Q: The target is SixA, a putative bacterial phosphohistidine phosphatase.

Target sequence: MKTLYLVRHAKSSWKFDVIDHERPLNERGLNDAPAMADHIASTMPKPDLMMSSDALRAKTTAVYFAKAYGIDDREIQLDYKMYDFAGADLVEVIRNVSDEVNCLMVFGHNNAMTNVVNTYGNETIDNVSTAAFTAITFDIDSWKNLKQGKTIYYKAPKEL

Starting minibinder sequence: QDSIDVKLEPSKDGKVVKAKVKFKSKDGKELDRENKLLVRPDGKNLKAQGEFESKKSGLELPIFLKLDKNLNLLKVDPVAGKADPDQ

Folding the sequences together gives this model.
């Protein structure tokens, strides 16, 4: 059995003159990310591996979740292929994860998150909100064999 | 019914492209914004990705651009732009 945690990065800022990859979280995102991280860490088992898009907004969100789980932020694996808005590269990254990982947490972008949740979960969500957390379980022994699983948890900041 | 127009201004070193996006959804929501996007390899070609936001329309539009090695626009992948009212 494999478990996938998906987190869309928290709300980002548009007020800085930076490339899109380097946009930081805004004030709402800086409030939502730690609140979601604390709630999820108290509710859901600790992941074996945390992976994130290398974009600043995703990495920053991942750092809050690592802190809440007591995971050193240097253990977060950054992967530039997870800077993915459609979902195909994200799925490829997941399929290549070591089978020693049974619970994987990934931080990324929409619409990749909504597309993956709707394709690989058993519940349809119109839109995965910023900082929302989704958990999906799979009856598989290898990430390479990723197929539709069961959505067991969804929480958005608005629902706290 | 959605329409999208993209104009590109590559940086001198080719590592960044400024993309100006004009988008109109089938329900009449509009976006006319620019953003600076990181250029990355994509097989024999290049790609650039990013988001565009209009606070007035509530539209947040993720965009995927396929580029040739000279930074010419080959394709804008269809990305359904949808307002994200959740904050």

A: All structures here are computed, so every effect on binding is a prediction rather than a measurement.

Q: Does binding rise after changing the binder's valine 16 to threonine?

A: No, it is predicted to stay flat. Val16, on the second strand, rests against Ile19 in a target loop. Threonine is similar in size but replaces a methyl group with a hydroxyl, and it only grazes Ile19. Loosening this hydrophobic contact appears to cost little, and the starting design stays.

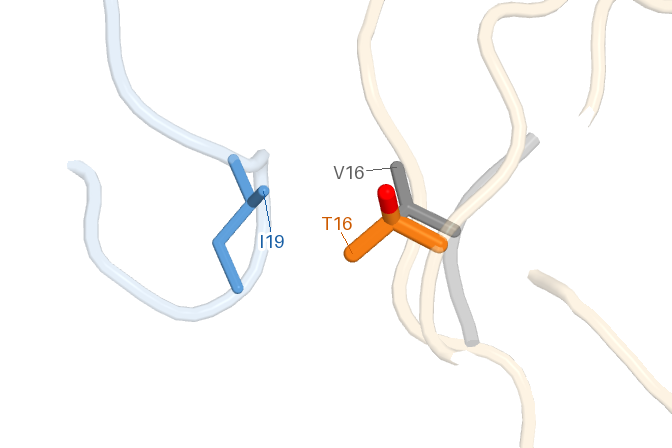
Valine 16 to threonine beside target Ile19, with the old side chain in gray, the new one in orange and the target in blue. Dashes in these pictures mark polar contacts in a single prediction; only those that persist from model to model count as bonds in the text.

Q: Does changing glycine 50 to arginine damage the interface?

A: Yes, predicted binding suffers badly. Gly50, on the binder's fifth strand, lightly touches the target's Asp20, Tyr83 and Phe85. With arginine, the binder has no reliable placement on the target, so its new contacts are unknown. A long, charged side chain probably cannot be accommodated where there was only a hydrogen. Glycine stays.

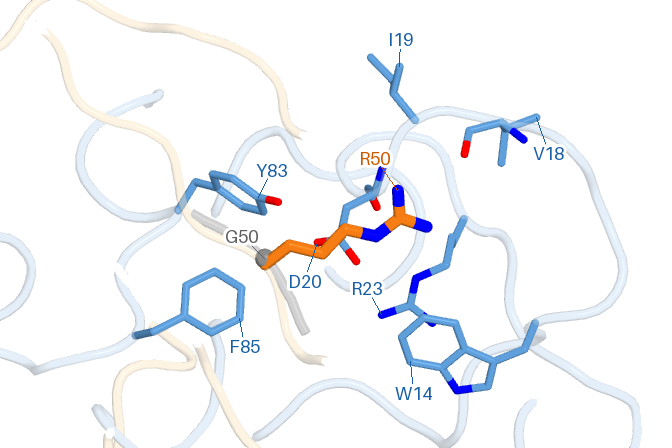
Glycine 50 to arginine, overlaid on the earlier design's pose, with target residues including Trp14, Asp20, Tyr83 and Phe85.

Q: Would swapping the best design so far for the valine 16 to isoleucine variant improve our binder?

A: No, it is predicted to be a lateral change. Isoleucine lies against the target's Ile19 as valine does, and elsewhere the binder's Lys82 settles against the target's Asp126. With threonine also comparable, this position seems to accept several beta-branched side chains without rewarding the extra carbon. Valine remains.

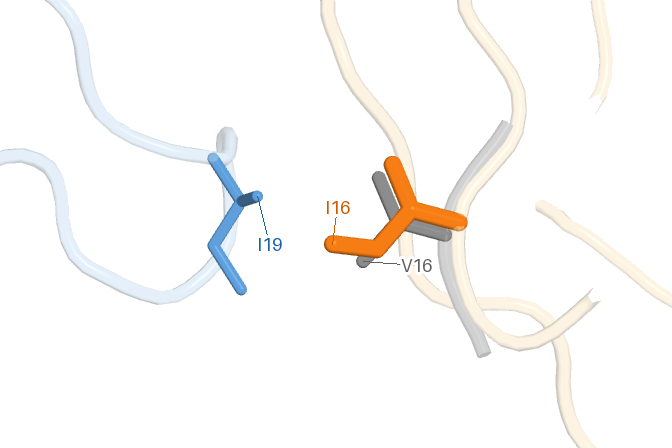
Valine 16 to isoleucine, next to target Ile19.

Q: True or false: aspartate 77 to asparagine strengthens binding to the target.

A: False; modelled binding is essentially unchanged. Neither side chain makes a lasting target contact from this spot on the binder's seventh strand, which may be why removing the charge matters so little. The edit is not kept.

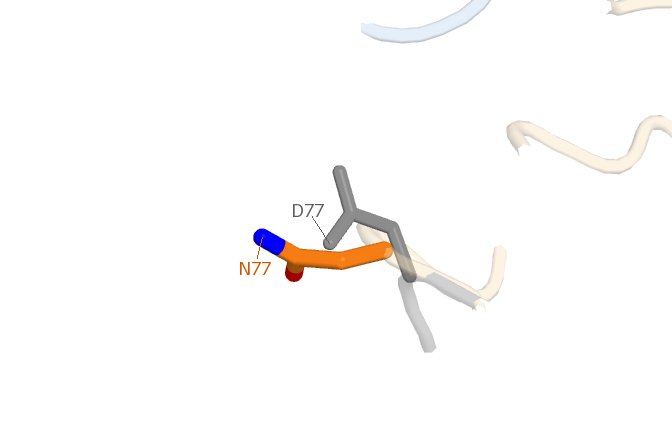
Aspartate 77 to asparagine, with no target residue near enough to draw.

Q: Is the aspartate 84 to alanine variant predicted to be the better binder?

A: No, it is predicted to be comparable. Asp84, in the loop at the binder's C-terminal end, forms a salt bridge with the target's Arg8. Alanine loses that bridge and finds no stable contact in its place. The charge pair may do little more than repay the cost of shedding water and ordering the loop. Aspartate stays.

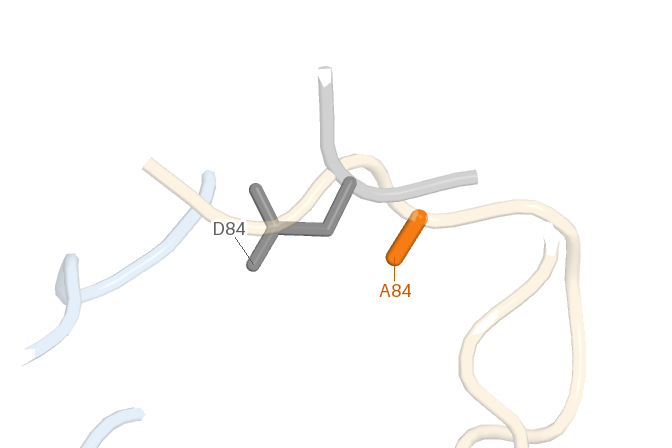
Aspartate 84 to alanine, with the old binder overlaid on the new pose and no target residue close enough to show.

Q: Would aspartate 84 to serine help or hurt the interaction?

A: Neither, really, in the prediction. Serine trades the salt bridge to the target's Arg8 for a faint touch on its Asn127, and the binder's Gln49 loses its hydrogen bond to the backbone of target Phe85. Like alanine, serine suggests that this design can do without the charge at position 84. It is not adopted.

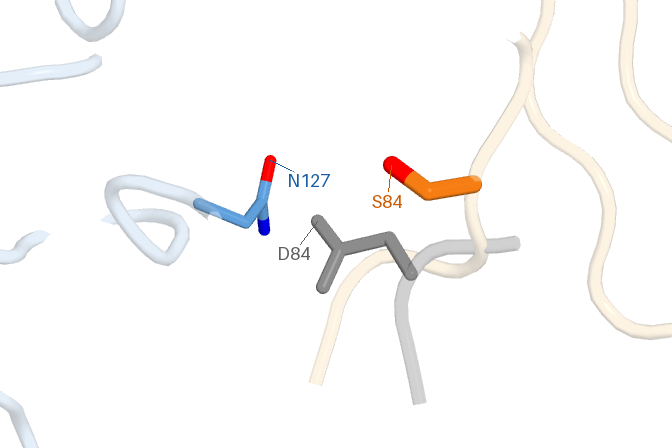
Aspartate 84 to serine near target Asn127, with the old binder overlaid on the new pose.

Q: Does binding rise when lysine 47 is changed to glutamate?

A: No, computed binding stays level. Lys47, on the binder's fifth strand, pairs with Asp89 in a target helix, and reversing the charge leaves it without a steady partner. Meanwhile, binder Gln49 gains packing against target Tyr83 but loses its hydrogen bond to the Phe85 backbone, and binder Phe64 meets the target's Phe85 and Ala86. The new packing may offset the losses. Lysine remains.

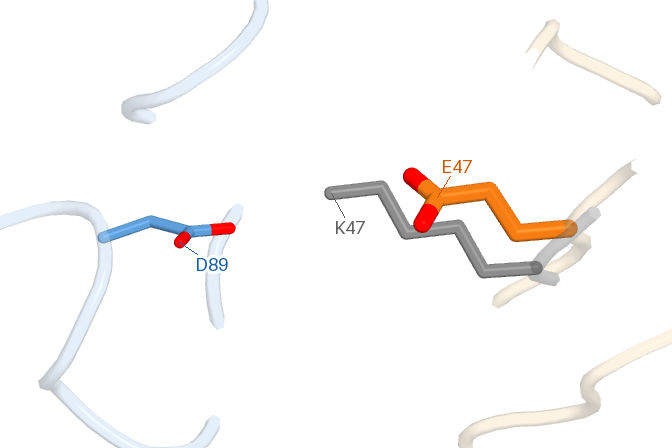
Lysine 47 to glutamate, shown with target Asp89.

Q: Can you tell me whether glycine 50 to tyrosine damages the interface?

A: Yes, binding is expected to suffer greatly. Where glycine brushes the target's Asp20, Tyr83 and Phe85, tyrosine skims its Trp14 and Phe85, and the binder shifts position. The neighboring binder residue, Glu51, loses its packing on Trp14 and its backbone hydrogen bond to Asp20. It also moves away from Asp20's like charge, and binder Arg33 reaches Trp14, but these changes apparently do not compensate. The ring's bulk likely disturbs how the strand seats, so the edit is dropped.

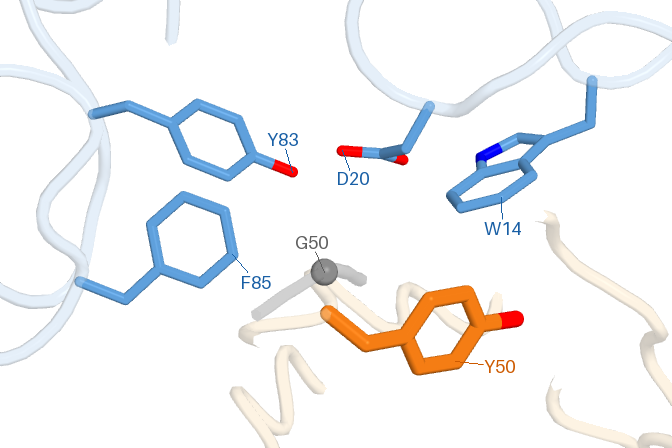
Glycine 50 to tyrosine, among target Trp14, Asp20, Tyr83 and Phe85.

Q: Would replacing the best design so far with the phenylalanine 64 to methionine variant improve it?

A: Yes, it is a predicted improvement. Neither residue holds a steady target contact from this site on the binder's sixth strand. Elsewhere, binder Val79 gains packing against target Asn111, while binder Gln49 loses its hydrogen bond to the backbone of target Phe85. Flexible methionine might let nearby side chains settle better than a rigid ring does, but the contacts give no clear explanation. Met64 is carried forward.

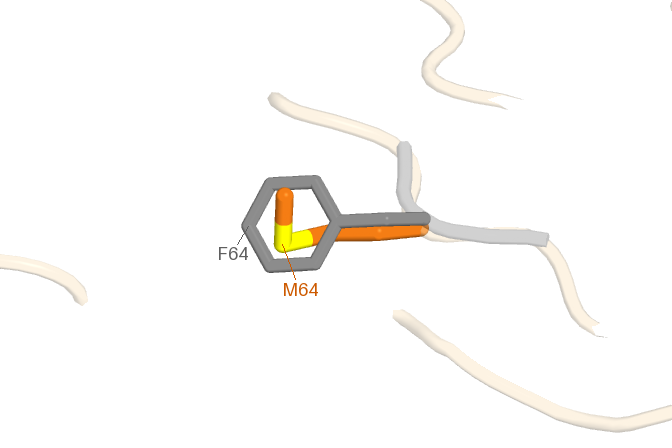
Phenylalanine 64 to methionine, with no target residue within drawing range.

Q: True or false: adding arginine 40 to glutamine to the Met64 design strengthens binding.

A: False; predicted binding hardly changes. Arg40, on the binder's fourth strand, hydrogen bonds to the target's His21, forms a salt bridge with its Asp54 and leans on its Tyr80. The shorter, neutral glutamine only grazes target Tyr80 and Tyr83, while binder Asp86 gains a hydrogen bond to target Thr130. Arginine's contacts seem to contribute less than their appearance suggests. The edit is not retained.

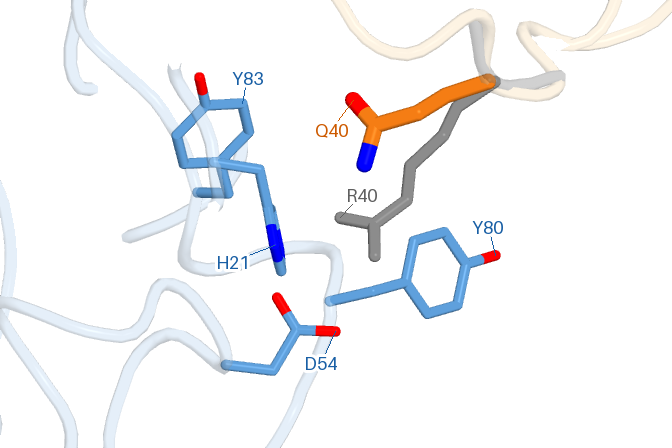
Arginine 40 to glutamine, with target His21, Asp54, Tyr80 and Tyr83.

Q: Is the aspartate 86 to glutamate variant predicted to bind better?

A: No, the prediction is about the same. In the best design so far, Asp86 in the binder's terminal loop lies against the target's Arg28 and Lys158, with a salt bridge to the lysine. The longer glutamate bridges to Arg28 instead and makes a backbone hydrogen bond with it, while binder Val79 loses its packing on target Asn111. This looks like an even exchange of positive partners, and aspartate stays.

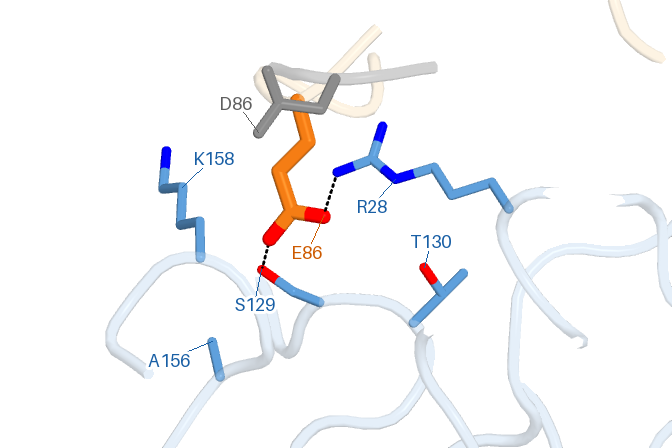
Aspartate 86 to glutamate, with target residues including Arg28, Ser129, Thr130 and Lys158.

Q: Would valine 79 to methionine help or hurt?

A: Neither, according to the prediction. Val79, on the binder's seventh strand, sits against the target's Asn111, whereas methionine reaches the target's Phe85 and Ala86. Those nonpolar partners suit it, but giving up Asn111 and restraining a longer side chain may cancel the benefit. Valine remains.

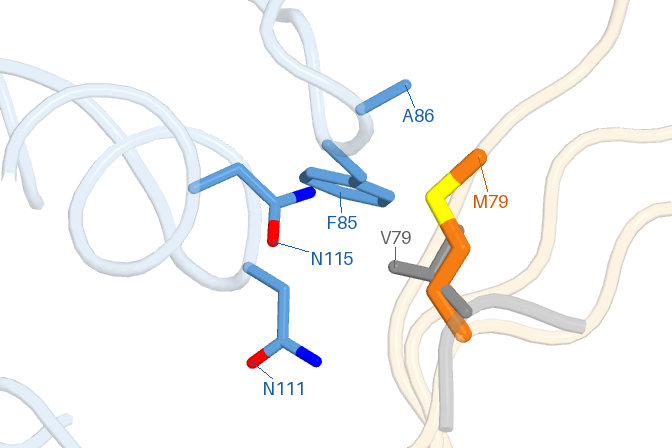
Valine 79 to methionine, near target Phe85, Ala86, Asn111 and Asn115.

Q: Does binding go up after editing glutamate 53 to asparagine?

A: No, it is expected to stay flat. Glu53, on the binder's fifth strand, both touches and hydrogen bonds to the target's Trp14. Asparagine keeps only the packing, but binder Glu60 picks up both kinds of contact with Trp14, perhaps compensating. Binder Asp86 also gains a salt bridge to target Arg8, while the binder's Val79 and Ala80 lose contacts with target Asn111 and its Lys82 loses a bridge to target Asp126. The edit is set aside.

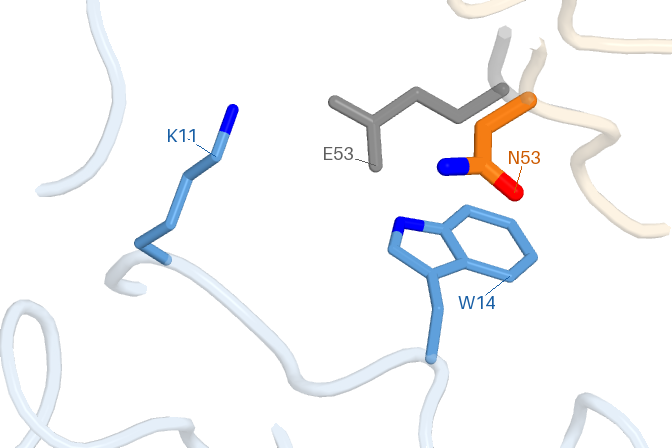
Glutamate 53 to asparagine, beside target Lys11 and Trp14.

Q: Does proline 62 to serine damage the interface?

A: No, it is predicted to benefit binding. Both residues rest against the target's Phe85 from the binder's sixth strand. Elsewhere, binder Asp84 gains a backbone hydrogen bond to target Lys11, while binder Ala80 loses its backbone hydrogen bond to target Asn111 and binder Lys82 its salt bridge to target Asp126. These exchanges do not clearly account for the gain. Proline lacks a backbone NH and restricts strand geometry, so serine may allow a more regular strand beside Phe85. Ser62 joins Met64 in the best design so far.

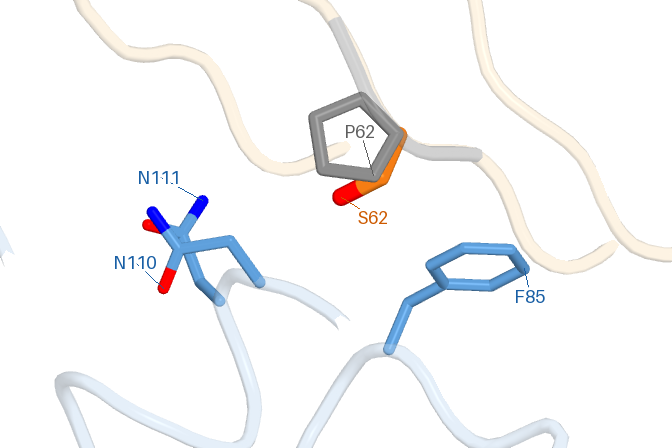
Proline 62 to serine, with target Phe85, Asn110 and Asn111.

Q: Would moving from that design to its glutamate 60 to glutamine variant be an improvement?

A: No, it is modelled as a sideways step. On the binder's sixth strand, Glu60's salt bridge to target Arg8 gives way to a hydrogen bond from the neutral amide to target Asn111. Binder Met64 now touches target Phe85, and binder Val79 gains a backbone hydrogen bond to Asn111, but binder Glu51 loses its own to target Asp20. The changes appear to balance, and glutamate stays.

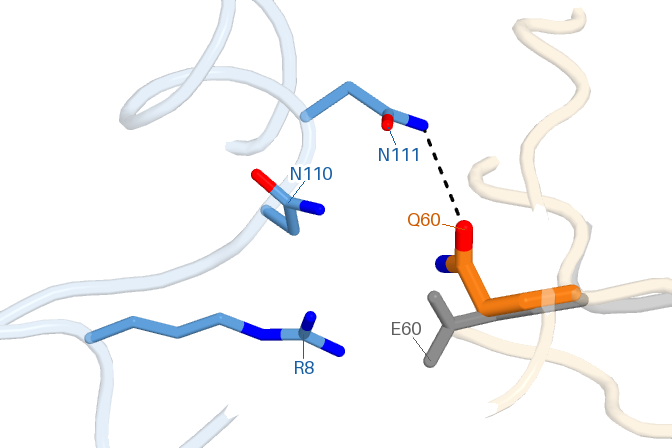
Glutamate 60 to glutamine, with target Arg8, Asn110 and Asn111.

Q: True or false: phenylalanine 52 to leucine strengthens binding.

A: False; computed binding is much the same. Either residue, on the binder's fifth strand, only brushes the target's Trp14, so the aromatic ring seems to offer the interface nothing that leucine cannot. Binder Lys82 regains its salt bridge to target Asp126 with no evident advantage. Phenylalanine is kept.

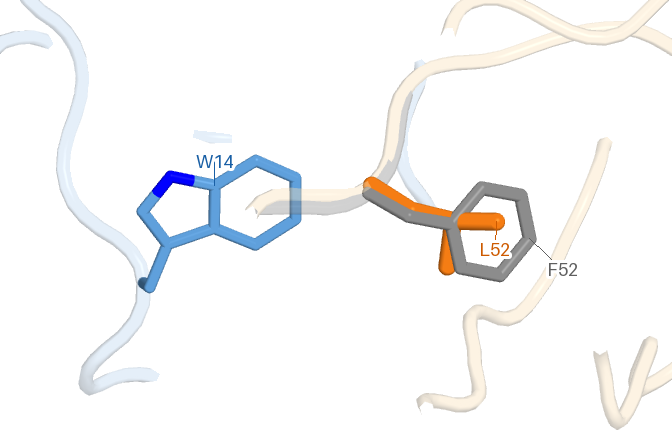
Phenylalanine 52 to leucine, near target Trp14.

Q: Is the glycine 50 to leucine variant predicted to be the better binder?

A: No, it is predicted to be far worse. Of glycine's light contacts with the target's Asp20, Tyr83 and Phe85, leucine keeps only the last. The binder also loses Asn35's packing on Asp20, Gln49's backbone hydrogen bond to Tyr83 and Glu51's packing on target Trp14. New contacts from binder Arg40 to Tyr83 and from Glu51 to target Arg8 do not rescue it. Charged, aromatic and aliphatic replacements all fare badly, suggesting a need for glycine's small size or backbone freedom. Glycine stays.

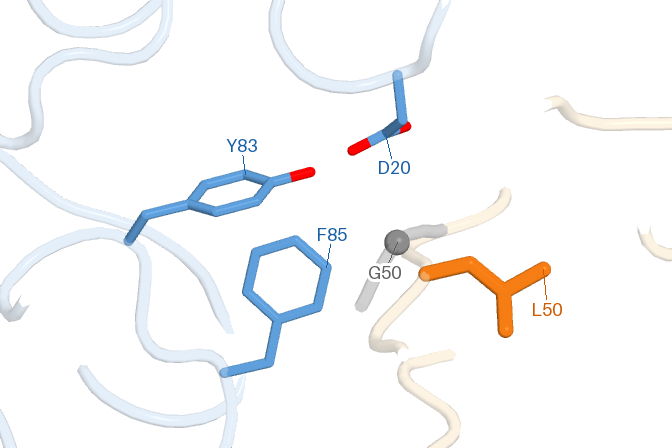
Glycine 50 to leucine, among target Asp20, Tyr83 and Phe85.

Q: Would glutamine 87 to tyrosine help or hurt the interaction?

A: Neither, as modelled. Gln87, at the binder's C terminus, makes a backbone hydrogen bond to the target's Arg28, and tyrosine lies against that arginine instead. Binder Asp84 also switches its salt bridge from target Arg8 to Arg28. The tail seems to have several similarly favorable arrangements, and the edit is not adopted.

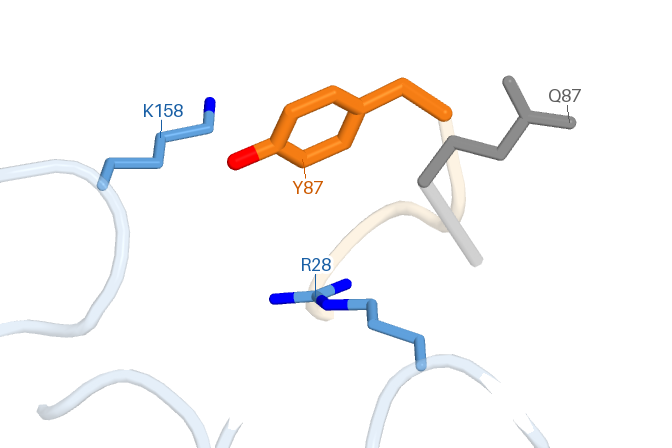
Glutamine 87 to tyrosine, with target Arg28 and Lys158.

Q: Which design is best overall?

A: It is the one combining phenylalanine 64 to methionine with proline 62 to serine. It is predicted to bind far better than the starting design, and its interface is modelled with confidence.

Final sequence: QDSIDVKLEPSKDGKVVKAKVKFKSKDGKELDRENKLLVRPDGKNLKAQGEFESKKSGLELSIMLKLDKNLNLLKVDPVAGKADPDQ

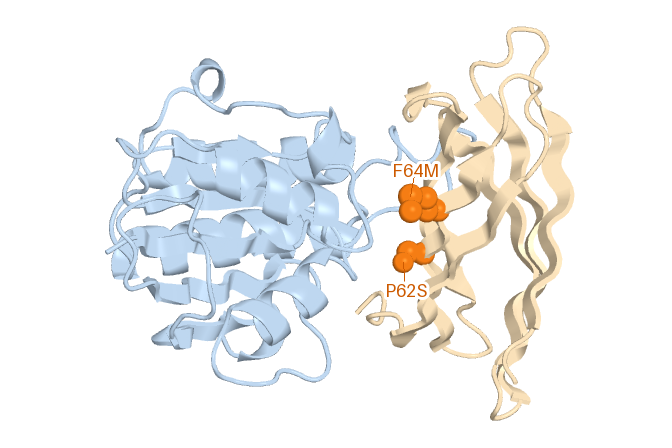
The whole final complex, with the target in pale blue, the binder in pale orange and the changed side chains, Ser62 and Met64, as orange spheres.

Q: What does this target want from a binder?

A: The predictions favor strands that sit closely against the target's loops around Trp14, Ile19, Asp20 and Phe85. On the binder's third strand, polar Asn35 hydrogen bonds to target Asp20, positive Lys36 pairs with target Asp17, and hydrophobic Leu38 covers target Ile19 and His21. On the fifth, Gln49 hydrogen bonds to target Tyr83 and rests on Phe85, while acidic Glu51 bridges to the target's Arg23 and Arg57 and touches Trp14 and Phe85. No variant edits these binder positions, so their importance is inferred from contacts.

The clearest predicted preferences are glycine at binder position 50, serine over proline at 62 and methionine over phenylalanine at 64. The latter two gain no direct contact when introduced, so they may act through the binder's shape. Position 16 accepts valine, isoleucine or threonine, and the charges at 40, 47, 53, 60 and 84 each seem dispensable in the design where they are edited. The predictions offer little reward for reshuffling contacts in the tail, and they argue strongly against adding bulk at position 50.